Client: The target is an ACB domain-containing protein from Streptomyces: MSVGLDNPEFAQAAENIKRLTDTPDTDTRLKLYAYFQQAIIGDASTHAPAGTLDFAAKAKWHAWNEVRGMDQSEATLKYIELAKAVLQR
The starting nanobody, numbered sequentially along the chain, is: QVKLQESGGGLVQPGGSLRLSCASSVPLVYINVMGWYRQAPGKQRELVAGIYNDGSTNYADSVKGRFTISRDDAKNTVFLQMNSLTTEDTAVYYCNAELKGSLIRNEYWGQGTQVTVSS

Predicted structure:
């Protein structure tokens, strides 16, 4: 089973998303982030970041934490699926 | 977590050279830009050099011609060759990486390595 780190389709999807000039909305960007992190790293940290005014870090953690427990291969496929949908907008 | 491990710092005389390394726990293909910042006592952290996924580079004006950033994808490592060092280069040098793939800032920092240029 290909993992995200060794999956050519995943690597190409990440490159294509990087090159976008017409960025999707924030919710879509957070989902891309969450699947990417889950595919590359696995689960988010157990606790949200402690910073009181770092709303971006909290939003990123929240999105990532929503996919906690998703295995790496599923996260890889979900990322590819979402990236393709974004690229075909 | 992405881990960035710096090495190669130390004490060197003015005019000397050092080579810093930063090893990444993820393949460089997933990193948009990786590079070095430095912070001297009492100063703000400043960009030193960066290298992008496409191999393009940028440098702070203060280090152009003296420092060279490079990458080795097989080792997941970025290097900073520092030549003609002066006491003004004394600082803690931090590795930084911005991952690609999300269009949201997704960056990681190393713990830093001390470079001291002194007689």
């Amino acid at each position: 089973m290909s993992v995200g780190l060794d999956n050519p389709e995943f690597a190409q999807a990440a490159e294509n998303i990087k090159r976008l000039t017409d960025t999707p909305d924030t919710d879509t960007r957070l989902k891309l982030y969450a699947y990417f992190q889950q595919a590359i790293i696995g689960d988010a940290s157990t606790h949200a970041p402690a910073g009181t005014l770092d709303f971006a870090a909290k939003a990123k953690w929240h999105a990532w934490n929503e996919v906690r427990g998703m295995d790496q291969s599923e996260a890889t496929l979900k990322y590819i699926e979402l990236a393709k949908a974004v690229l075909q907008r | 977590q992405v881990k960035l491990q710096e090495s190669g710092g130390g004490l060197v005389q003015p005019g000397g050279s050092l080579r810093l390394s930063c090893a990444s726990s993820v393949p460089l293909v997933y990193i948009n830009v990786m590079g070095w910042y430095r912070q001297a006592p009492g100063k703000q952290r400043e960009l030193v050099a960066g290298i992008y996924n496409d191999g393009s580079t940028n440098y702070a004006d203060s280090v152009k011609g003296r420092f060279t950033i490079s990458r080795d994808d097989a080792k997941n490592t970025v290097f900073l060759q520092m030549n003609s060092l002066t006491t003004e280069d004394t600082a803690v040098y931090y590795c930084n990486a911005e991952l690609k793939g999300s269009l949201i800032r997704n960056e990681y920092w190393g713990q830093g390595t001390q470079v001291t240029v002194s007689s």

Consultant: All structures and binding effects here are model predictions, not measurements.

Client: Would K100L in the nanobody's CDR3 be a gain or a loss for binding?

Consultant: A large predicted loss. K100 lies against target A14 and K18 and forms a salt bridge with E15. Leucine cannot pair charges, and the variant has no reliable pose, so this design may depend on that bridge.

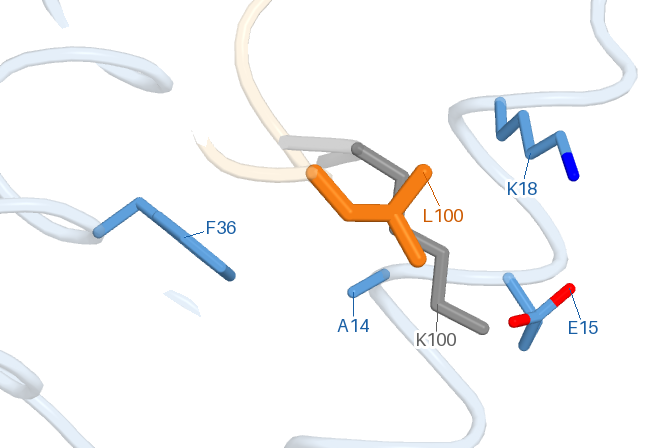
K100L near target A14, E15 and K18, with the old side chain gray, the new one orange and target residues blue. Each close-up shows one of several predicted models, with close polar atoms joined by dashes; the text follows the consensus of the predictions, so the two can differ.

Client: Suppose I introduce L99N next door. What happens to binding?

Consultant: Predicted binding drops sharply. L99 rests on target F36, and with asparagine the model finds no convincing complex. A polar amide is probably a poor partner for that ring.

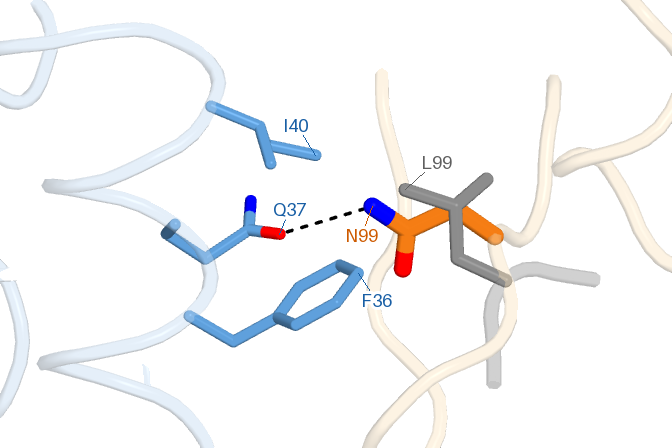
L99N beside target F36, Q37 and I40.

Client: Does Y30L in CDR1 weaken binding?

Consultant: Yes, in the model it does. Y30 hydrogen-bonds to the backbone of target G4 and L5, and packs against both, plus F10, A11, F36 and I40. Leucine keeps only F10 and A11, apparently lacking both the reach and the hydroxyl.

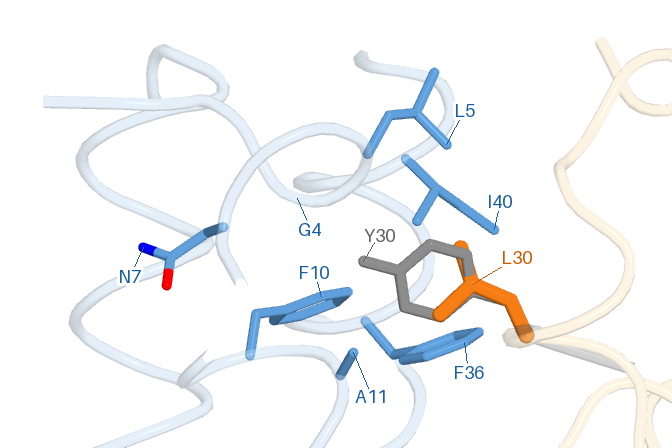
Y30L with target G4, L5, F10, A11, F36 and I40.

Client: Is L103N in CDR3 a gain or a loss?

Consultant: A predicted gain. L103 touches target I17, L20, T23, P24 and R29. Asparagine keeps T23 and R29 and hydrogen-bonds to the I17 backbone. Elsewhere, binder E98 gains a salt bridge with target K18, binder K100 packs against E15, and binder G101 makes a backbone hydrogen bond with A14. A compact polar residue may let the whole loop settle better. This variant becomes the current lead.

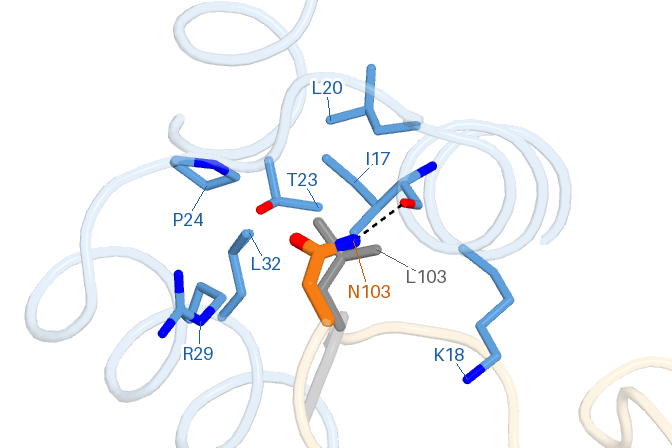
L103N among target I17, L20, T23, P24 and R29.

Client: If I add N106Y to that lead, what happens to binding?

Consultant: It is expected to fall steeply. N106, in CDR3, sits against target Y33 and hydrogen-bonds to Q37. Tyrosine leaves no dependable pose, perhaps because its ring cannot fit where the small amide does.

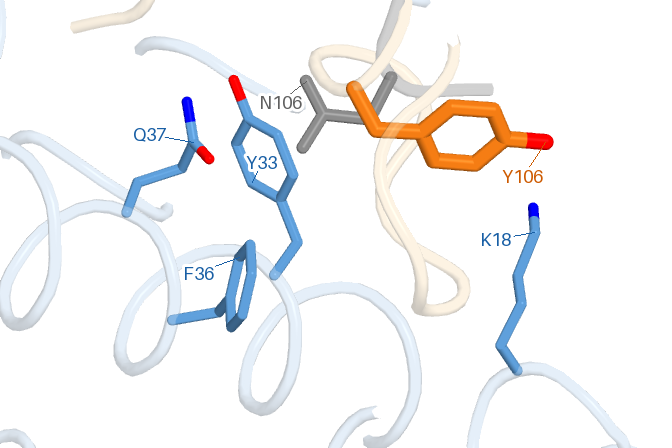
N106Y overlaid on the earlier design's pose, near target Y33, F36 and Q37.

Client: Does G101P in CDR3 weaken binding?

Consultant: Yes, severely, by prediction. G101 uses its backbone to hydrogen-bond with target A14 and Y79. Proline has no backbone NH and restricts the loop's shape, either of which could explain why the variant finds no clear placement.

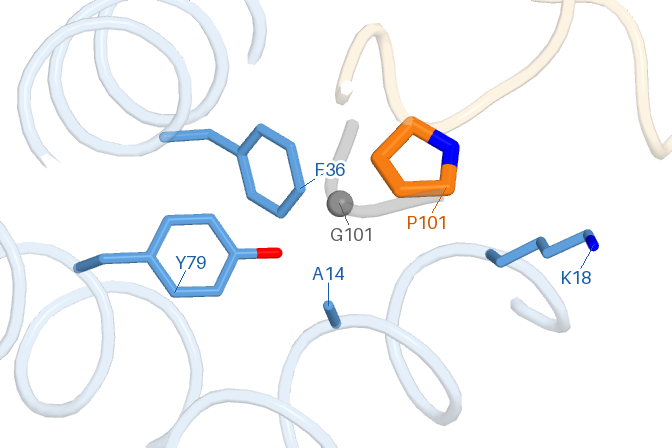
G101P near target A14 and Y79.

Client: Would L99R be a gain or a loss?

Consultant: A heavy loss in the model. Replacing the leucine that meets target F36 with a long, charged side chain gives no trustworthy complex. Together with the asparagine result, this suggests the spot favors a nonpolar residue.

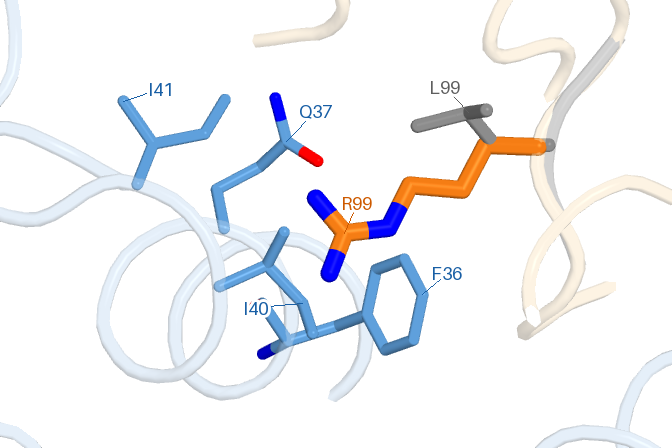
L99R overlaid on the earlier design's pose, near target F36, Q37, I40 and I41.

Client: Say I introduce K100E. How does binding respond?

Consultant: Computed binding decreases greatly. In the current lead, K100 lies along target A14, E15 and K18 and pairs with E15's charge. Glutamate would plausibly turn that attraction into repulsion, and no stable pose emerges.

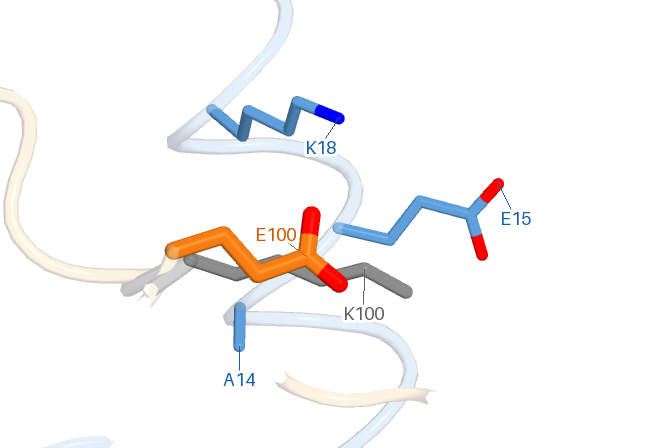
K100E beside target A14, E15 and K18.

Client: Does Y30R weaken binding?

Consultant: Yes, the predicted drop is large, and the binder's placement becomes uncertain. Arginine can donate hydrogen bonds, but its charge probably suits the nonpolar patch of target L5, F10, F36 and I40 far less than tyrosine's ring does.

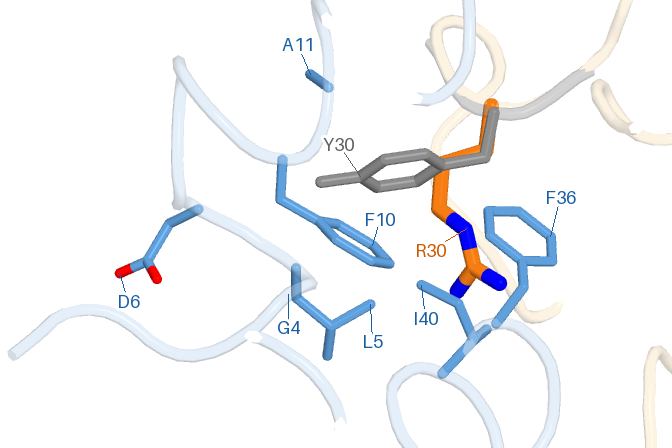
Y30R overlaid on the earlier design's pose, near target L5, F10, F36 and I40.

Client: And Y30F, a gain or a loss?

Consultant: A large computed loss, with no credible pose. Phenylalanine removes only the hydroxyl, which points to the hydrogen bonding with the backbone of target G4 and L5 as important. The contacts don't explain why leucine, tried in the starting design, suffers less.

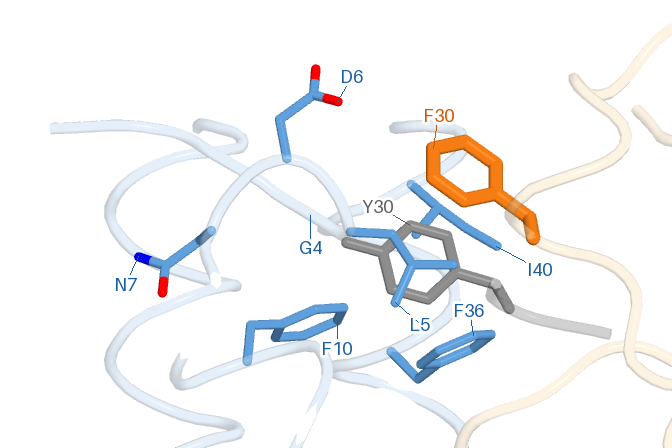
Y30F near target G4, L5, F10, F36 and I40.

Client: What happens to binding if I introduce Y108I, at the end of CDR3?

Consultant: Predicted binding declines sharply. Y108 hydrogen-bonds to target Q37, which isoleucine's side chain cannot do. The model no longer places the variant confidently, so that bond may help anchor the loop's base.

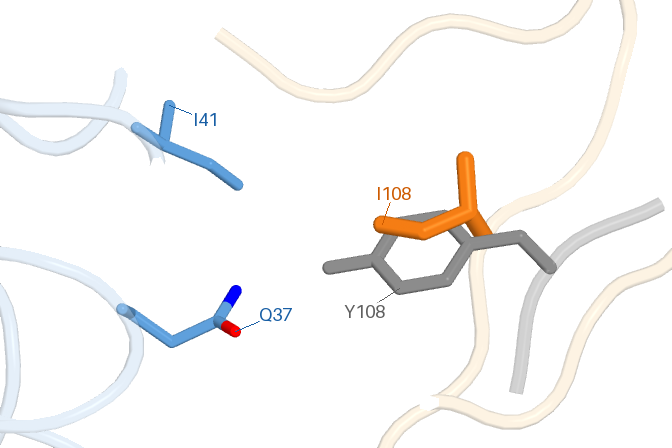
Y108I beside target Q37 and I41.

Client: Does N106Q weaken binding?

Consultant: Yes, greatly, according to the model. Glutamine keeps the amide but adds a methylene, and no well-defined complex results. The fit against target Y33 and the bond to Q37 seem to need asparagine's exact length.

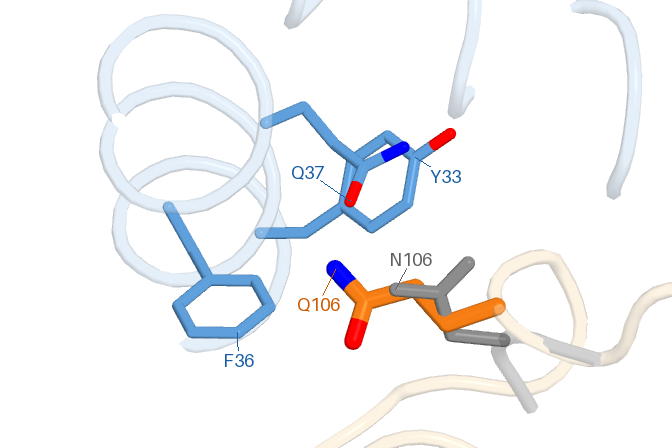
N106Q overlaid on the earlier design's pose, near target Y33, F36 and Q37.

Client: Would P27I in CDR1 be a gain or a loss?

Consultant: Neither, as predicted binding is about the same. Proline and isoleucine both touch target L5, so either nonpolar side chain appears adequate. The current lead keeps P27.

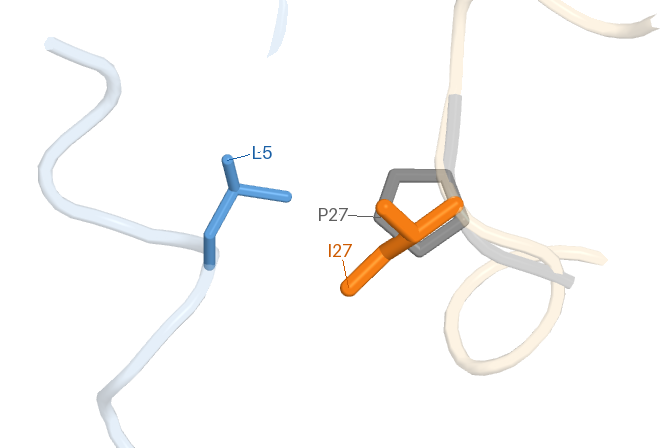
P27I next to target L5.

Client: Suppose I introduce K100L again, now with N103 present. What happens to binding?

Consultant: Predicted binding increases. Leucine gives up the salt bridge but still lies along target A14, E15 and K18. Binder N32 gains a hydrogen bond to target R19, while binder V26 loses contact with I40.

The only difference from the earlier K100L variant is L103N, so the effect depends on that substitution. Perhaps the extra hydrogen bonds and E98's salt bridge hold the loop well enough that nonpolar packing serves better than charge here. This variant is now the current lead.

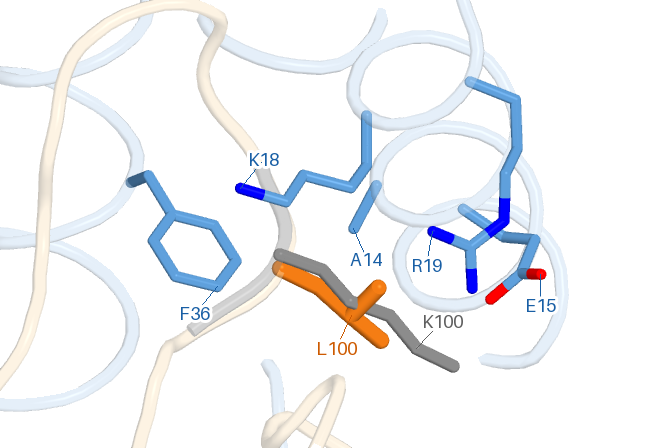
K100L with target A14, E15, K18 and R19.

Client: Does N106S weaken binding of this lead?

Consultant: Yes, the model says so. Serine loses the hydrogen bond to target Q37 and only grazes Y33, Q37 and K60, so it is probably too short. Binder L99 also leaves target F36, and binder I104 leaves Y33. A new backbone hydrogen bond from L99 to target K18, and I104's contact with target L30, apparently don't compensate.

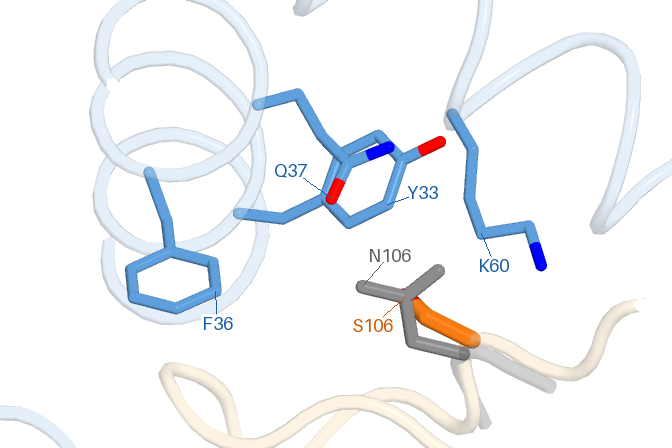
N106S near target Y33, F36, Q37 and K60.

Client: Is N103Y a gain or a loss?

Consultant: A large predicted loss. Tyrosine still hydrogen-bonds to the backbone of target I17 and touches T23 and R29, while adding packing on I17, L20, P24 and L32. Binder I104 also picks up target L30. But three binder-to-target links disappear: N32 to R19, E98 to K18 and L100 to E15. The bulky ring likely shifts the loop, trading local contact for losses elsewhere.

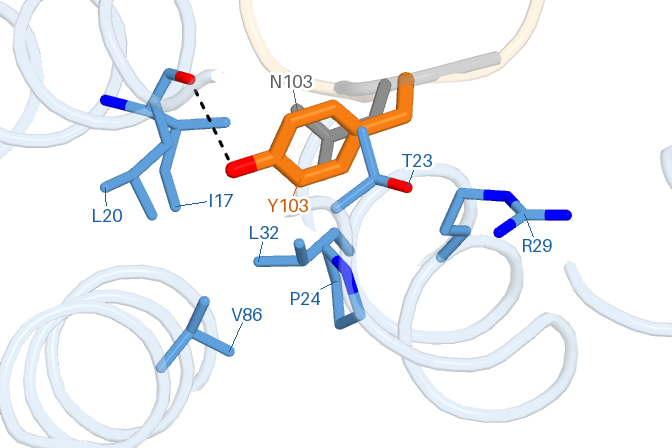
N103Y among target I17, L20, T23, P24, R29 and L32.

Client: Which design is best overall?

Consultant: The one carrying L103N and K100L, with a confidently modelled interface and far better predicted binding than the start: QVKLQESGGGLVQPGGSLRLSCASSVPLVYINVMGWYRQAPGKQRELVAGIYNDGSTNYADSVKGRFTISRDDAKNTVFLQMNSLTTEDTAVYYCNAELLGSNIRNEYWGQGTQVTVSS

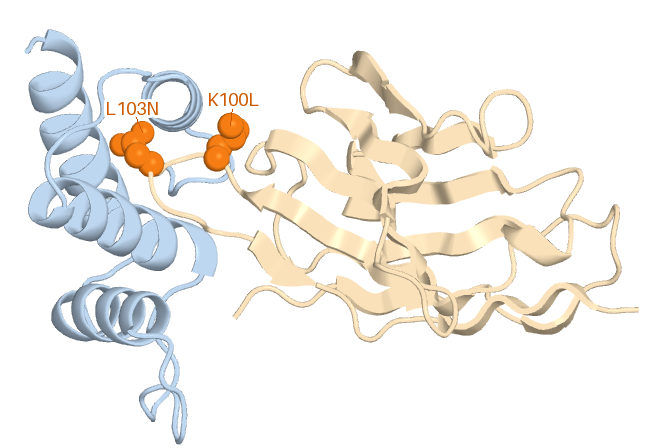
The final complex, with the target pale blue, the binder pale orange and the side chains that differ from the start as orange spheres.

Client: So what does this target want from a binder?

Consultant: The predictions favor a closely fitted CDR3 lying against the target's helices, supported by Y30 in CDR1. That tyrosine offers a ring for the patch around target F10 and F36, and a hydroxyl for the G4 and L5 backbone.

In CDR3, they favor nonpolar L99 against target F36, glycine at 101 for backbone bonds to A14 and Y79, and compact, polar N103 at the I17 backbone. N106 and Y108 both hydrogen-bond to target Q37. Binder position 100 does best with leucine along target A14, E15 and K18, but only alongside N103. Binder position 27 accepts proline or isoleucine.

The binder changes to avoid are polar or charged residues at 99, glutamate at 100, proline at 101, a bulky ring at 103, a longer or shorter side chain at 106, and loss of the tyrosine at 30 or 108.